Scientist: The target is a CopG family ribbon-helix-helix protein from Enterobacterales.

Target sequence: MSKNRQMNIRLSDADYEKIQSIASKTNRTVSELLRDHINKIAVKDSEPERIRNINLNRINANLNMIAKWVNTHKELADSLKVIELLINIERQVKEL

Starting minibinder: SRLKRQLKNIAEKLLNIVKKLAEIFAGVSEEISEKAKEIAEQVEDIIENIDSPVEEIIERLAEALRNLTENMPEYLRKRIELMKQ

Predicted complex (target, then binder):
């Protein structure tokens, strides 16, 4: 396909530094990054998506703590804490 | 989808936990080990059917977690008591 259209964008200093860092780390131009990812650009519904991401992060953190207990067993001797973590994980999964 | 992939990762972590519990209690309490194996099968079925509707996956995961929670005090109590003796 020909590249015969042009656009200009303005960026905050923080966004500018971020995209330039990504371009340098990947050995790509900013234009290449945008073209390669144009089909992945999506408008997020901020509130439900934010809540879901919070719950997903909490679920993973709680599972990791339980997994550590199961693999090492001696640092989580308090059975009430493990039960609390499981109850929290069930609630957080139901809220996804 | 992204959410389904994240739910699958959660189920895989839960499966590893439950399989380790079954191993820990094998030869110590066959009843506890067998209950852990039943929950492991429940979670394996969730993973095998990850193409199910998201709401169904969530419901099945919540049920597996509830089953584990209801049996966890017995698992922990017995393990702690063995370590204290």
């Amino acid at each position: 396909m020909s590249k015969n259209r042009q656009m200009n964008i303005r960026l905050s200093d923080a966004d500018y530094e971020k995209i330039q860092s990504i371009a340098s780390k990947t050995n790509r131009t900013v234009s290449e990054l945008l073209r390669d990812h144009i089909n992945k650009i999506a408008v997020k519904d901020s509130e439900p998506e934010r809540i879901r991401n919070i719950n997903l992060n909490r679920i993973n953190a709680n599972l990791n703590m339980i997994a550590k207990w199961v693999n090492t067993h001696k640092e989580l001797a308090d059975s009430l804490k493990v039960i609390e973590l499981l109850i929290n994980i069930e609630r957080q999964v139901k809220e996804l | 989808s992204r959410l389904k992939r994240q739910l699958k990762n959660i189920a895989e972590k839960l499966l590893n936990i439950v399989k380790k519990l079954a191993e820990i209690f094998a030869g110590v309490s066959e009843e506890i080990s067998e209950k852990a194996k039943e929950i492991a099968e429940q979670v394996e079925d969730i993973i095998e059917n990850i193409d199910s509707p998201v709401e169904e996956i969530i419901e099945r995961l919540a049920e597996a977690l509830r089953n584990l929670t209801e049996n966890m005090p017995e698992y922990l109590r017995k393990r702690i008591e063995l370590m204290k003796q």

Colleague: All structures and binding effects here are computed estimates that experiments would have to confirm.

Scientist: With the starting binder as the reference, should Q6F with A62P be considered a gain-of-binding variant?

Colleague: No, it is predicted to lose a great deal of binding. Binder Q6, in helix 1, lies against target L56, and binder A62, in helix 3, against target K94. The variant cannot be placed reliably. Proline may disrupt helix 3, but this step cannot separate the two mutations.

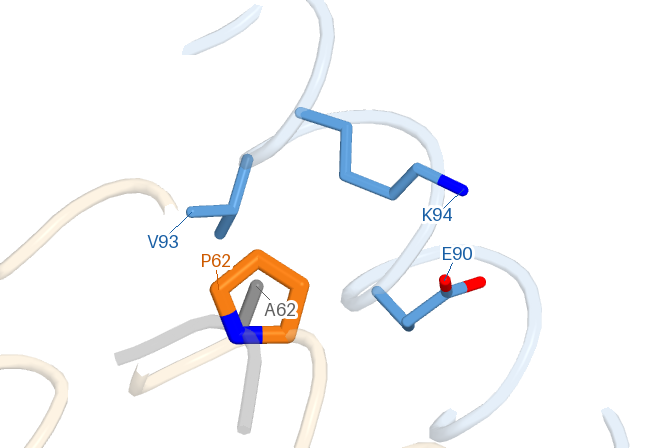
Binder A62P near target E90, V93 and K94, with the old side chain gray, the new one orange and target residues blue. In every panel, a dashed line is a polar contact in that particular model; a bond that most other predictions lack is treated as absent in the text.

Scientist: Is L65W harmful or helpful?

Colleague: Harmful, by the prediction. This helix 3 leucine nestles against target I89, E90 and V93. Tryptophan yields no trustworthy bound arrangement, perhaps because its rings are too bulky for that space.

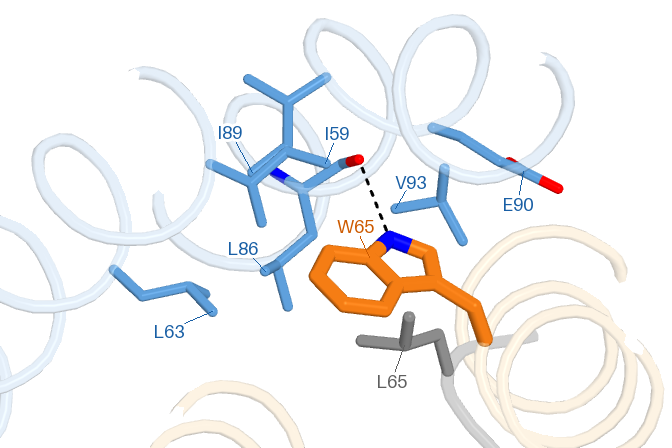
Binder L65W among target I59, L63, L86, I89, E90 and V93.

Scientist: Should I expect R66M with R79L to leave binding intact, or change it?

Colleague: Expect a change for the worse. Both sit in binder helix 3. Methionine still touches target E90 but cannot form the arginine's salt bridge to it. Leucine at 79 keeps target W69 but loses the packing and hydrogen bond with target H73. Either loss could contribute.

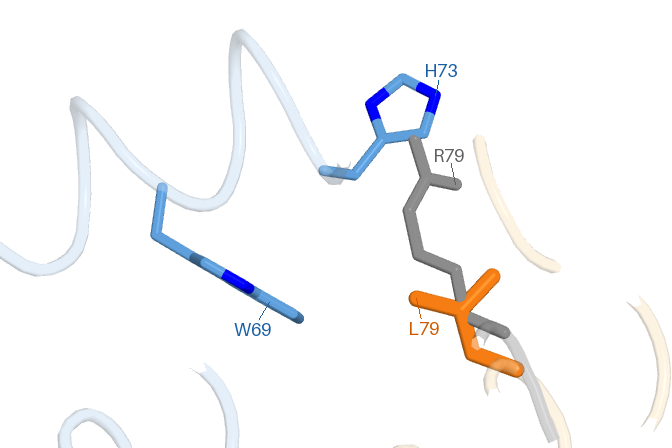
Binder R79L beside target W69 and H73.

Scientist: Is the E41K variant going to bind the target worse?

Colleague: No, about equally in the model, so the reference stays. Neither side chain at this helix 2 position holds a lasting target contact, which may explain why reversing the charge is tolerated. Binder R79 also lets go of target H73, without evident cost.

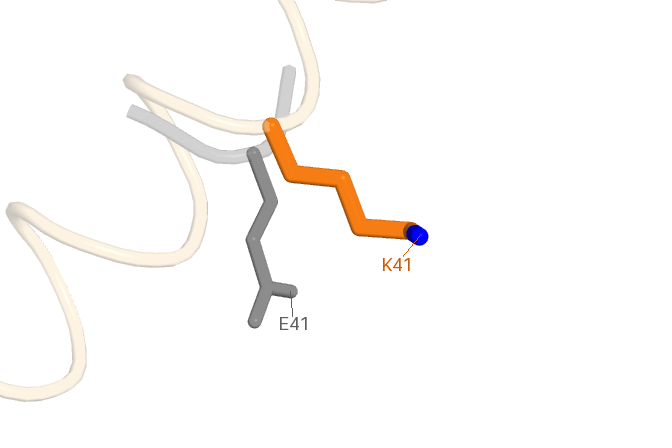
Binder E41K, with no target residue near enough to draw.

Scientist: Does L68W count as a gain of binding?

Colleague: No, predicted binding is neutral, and it is not kept. Either residue at this helix 3 position rests on target L86. Elsewhere, changes may offset each other: for example, binder K20 gains a hydrogen bond to target N71 while binder K13 loses one to target N64. Position 68 seems to have more room than 65.

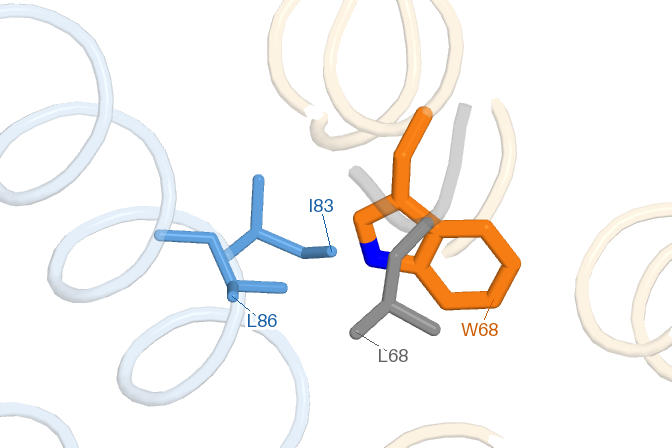
Binder L68W beside target I83 and L86.

Scientist: Is L61F with R79W harmful or helpful?

Colleague: Neither, the prediction suggests, so the reference stands. In helix 3, phenylalanine settles against target V93, which the leucine only grazes. Tryptophan keeps the arginine's packing with target W69 and H73, without its hydrogen bond. Together, the aromatic rings bring no net benefit.

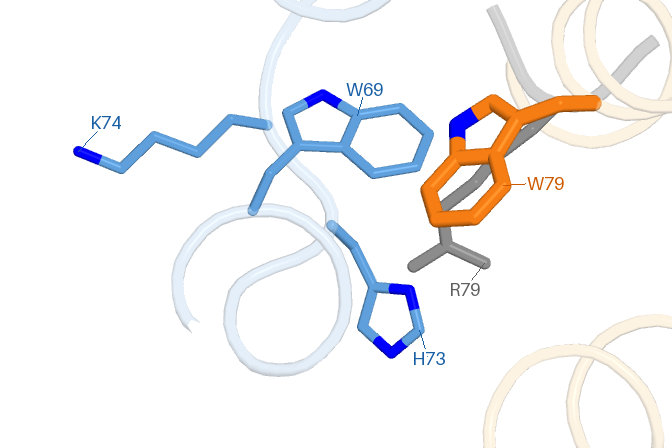
Binder R79W near target W69, H73 and K74.

Scientist: Would L65K leave binding intact, or change it?

Colleague: Change it, greatly for the worse in the model. Where leucine meets target I89, E90 and V93, lysine gives no dependable placement. Burying a charge beside those two hydrophobic residues probably costs more than the glutamate could repay.

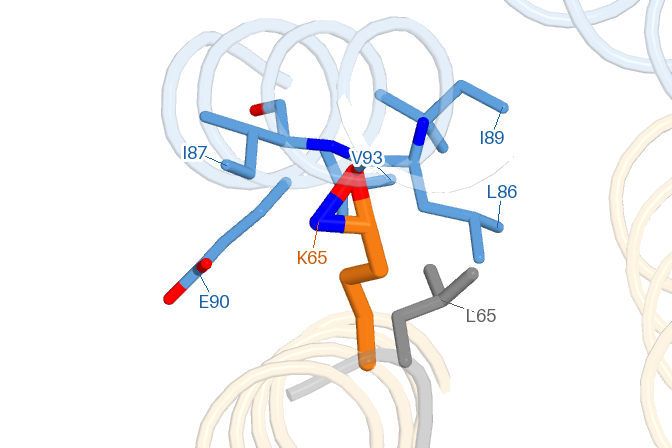
Binder L65K among target L86, I87, I89, E90 and V93.

Scientist: Is L65E going to bind worse?

Colleague: Yes, it is predicted to be far worse, again without a reliable complex. Target E90 might repel glutamate, but since both charges fail, losing leucine's hydrophobic fit against target I89 and V93 is the likelier shared cause. The tryptophan result suggests that size matters too.

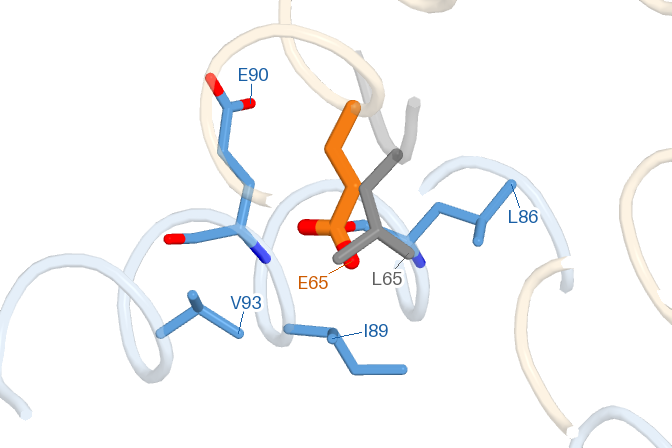
Binder L65E among target L86, I89, E90 and V93.

Scientist: Should I80E with M83T be considered a gain-of-binding variant?

Colleague: Yes, the predicted gain is large, and both mutations enter the reference. Near the end of helix 3, binder I80 skims target S79 and binder M83 leans on target H73, whereas neither replacement holds a steady contact.

Meanwhile, helix 1 engages further: binder I17 reaches target L63, binder I24 meets target V70, and binder K20 hydrogen-bonds to target N71. Some contacts go, including binder L76 with target W69. A more polar helix end may let the binder settle differently, but the contacts do not fully explain the gain, and neither mutation can be credited alone.

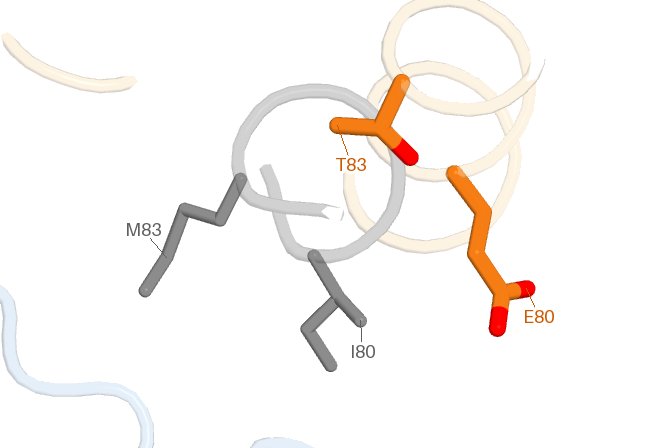
Binder I80E and M83T, with the old binder overlaid on the new pose and no target residue near enough to draw.

Scientist: On that new reference, is K13T with I24A harmful or helpful?

Colleague: Very harmful, according to the prediction. Both mutations shorten helix 1 side chains. Threonine keeps target L63 but loses lysine's hydrogen bond to target N60. Alanine gives up isoleucine's packing against target V70 and merely brushes target H73. Lost reach at either position could be responsible.

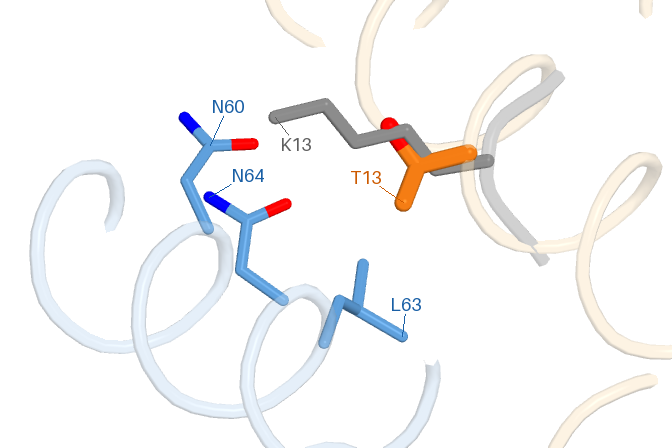
Binder K13T beside target N60, L63 and N64.

Scientist: Should I expect I17R with K20F to preserve binding, or change it?

Colleague: Expect a large change for the worse. In helix 1, binder I17 sits on a hydrophobic patch of target L63, I66 and A67. Arginine still touches the latter two and hydrogen-bonds to the L63 backbone, but its charge probably suits the patch poorly. Phenylalanine at 20 keeps target V70 while losing the hydrogen bond to target N71. Their separate effects are unknown.

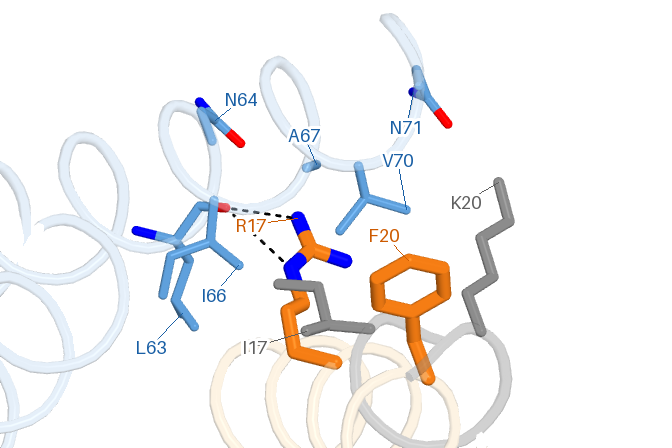
Binder I17R and K20F along target L63, N64, I66, A67, V70 and N71.

Scientist: Will the M72F variant bind worse?

Colleague: Yes, much worse in the model. This helix 3 methionine touches target V82 and I83, while phenylalanine touches target W69, V82 and L86. Binder K20 loses its hydrogen bond to target N71, and binder I24 leaves target V70. The rigid ring may shift the binder where flexible methionine adapts.

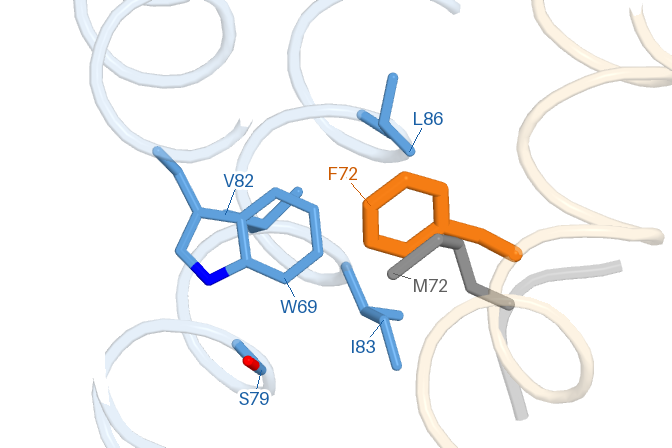
Binder M72F among target W69, S79, V82, I83 and L86.

Scientist: Is A62G a gain-of-binding mutation?

Colleague: No, computed binding drops sharply. Alanine rests against target K94, while glycine only grazes target E90 and V93. The same helix 1 contacts with target V70 and N71 disappear. Glycine and proline both tend to destabilize helices, so alanine may supply helical stability as well as a snug contact.

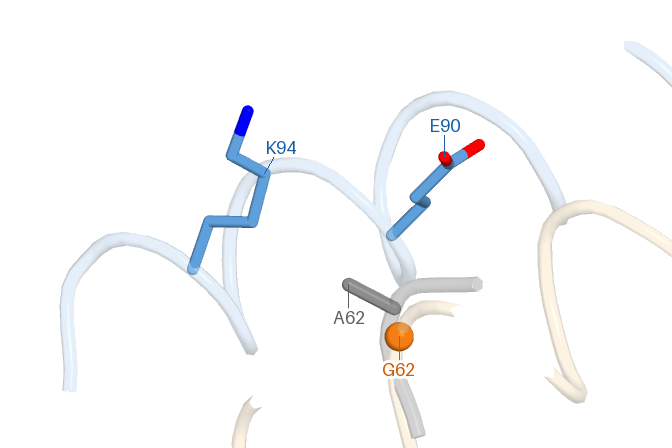
Binder A62G beside target E90 and K94.

Scientist: Does I58F with Y75L help or harm?

Colleague: It is predicted to harm binding severely. In helix 3, binder I58 fits against target V93 and L96, and binder Y75 lightly touches target W69. The variant has no reliable bound structure, so its contacts cannot explain the loss. Crowding at 58 is possible, but neither mutation is tested alone.

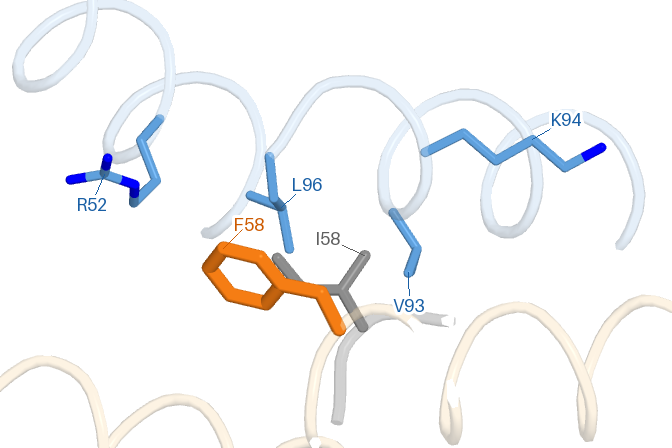
Binder I58F near target R52, V93, K94 and L96.

Scientist: Would R66M alone leave binding intact?

Colleague: No, modelled binding becomes far worse. Methionine stays against target E90 without the salt bridge, and binder L21 and I24 both leave target V70. That charge pair appears to outweigh any repulsion between the arginine and nearby target K94.

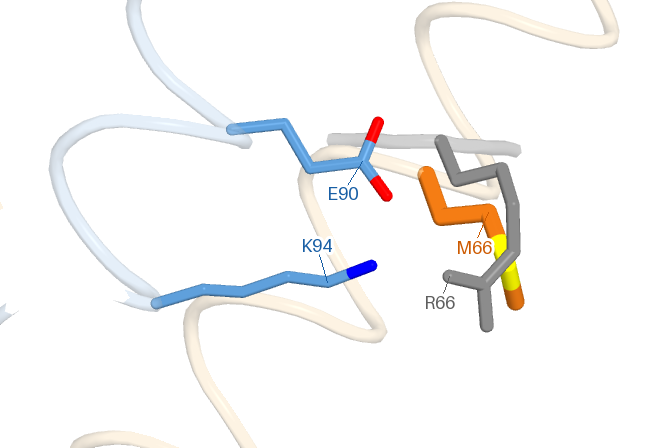
Binder R66M beside target E90 and K94.

Scientist: Is Q6E going to bind worse?

Colleague: No, about equally by the prediction, and the reference keeps glutamine. Both side chains lie against target L56. Their similar shapes probably preserve that contact despite the added charge.

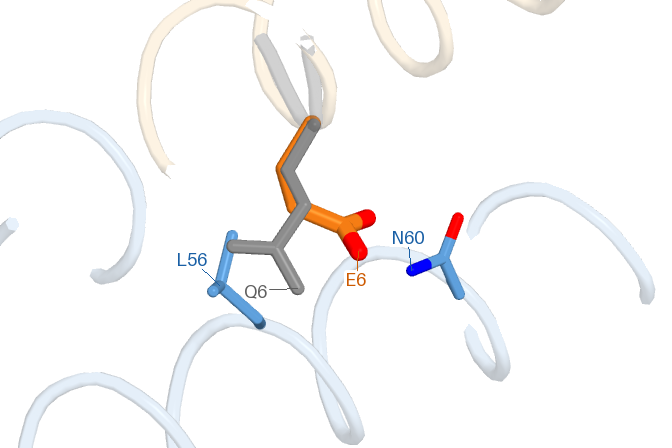
Binder Q6E near target L56 and N60.

Scientist: Should P73M be considered a gain-of-binding variant?

Colleague: Yes, it is predicted to gain binding, and it joins the reference. Both residues at this helix 3 position touch target I83. Neighbouring binder M72 now reaches target W69 and S79, and binder L61 meets target V93, although binder L76 leaves target S79. Replacing the constrained proline may let this stretch settle more closely.

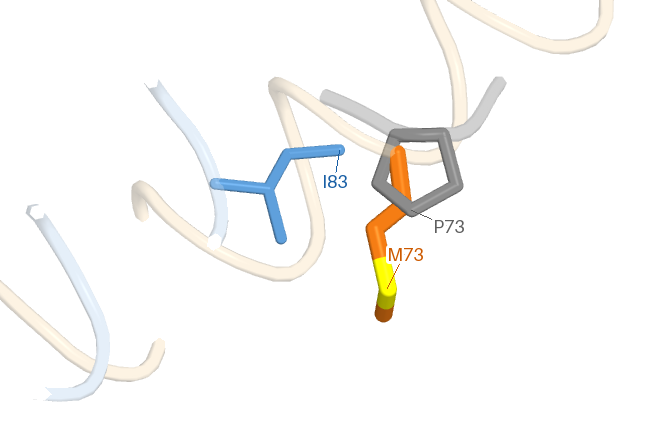
Binder P73M beside target I83.

Scientist: Which design is best overall?

Colleague: The one carrying P73M, I80E and M83T. It is predicted to bind far better than the start, with a confidently modelled interface.

Final sequence: SRLKRQLKNIAEKLLNIVKKLAEIFAGVSEEISEKAKEIAEQVEDIIENIDSPVEEIIERLAEALRNLTENMMEYLRKREELTKQ

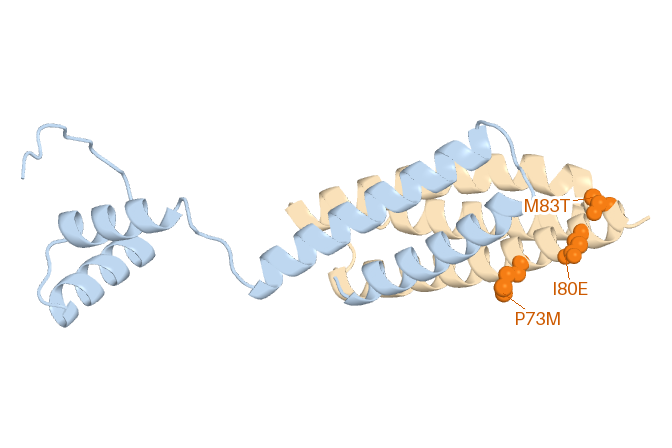
The final complex, with the target pale blue, the binder pale orange and side chains that differ from the start as orange spheres.

Scientist: What does this target want from a binder?

Colleague: The predictions favor a largely hydrophobic face formed by helices 1 and 3. On helix 1, binder I10 and I17 cover target I59, L63, I66 and A67, and binder L21 and I24 cover target V70. Long polar side chains, binder K13 and K20, reach target N60 and N71. Support for these comes from contacts and paired mutations.

On helix 3, single mutations favor alanine at 62, leucine at 65 against target I89 and V93, arginine at 66 for target E90, and flexible methionines at 72 and 73 around target I83. Binder I58 and L68 extend that face, and polar residues at 80 and 83 are favored as a pair.

The predictions argue against charge or a bulky ring at binder position 65, phenylalanine at 72, helix breakers at 62, and removing the salt bridge at 66. None of the variants that add aromatic bulk improves predicted binding, so fit appears to count for more than size.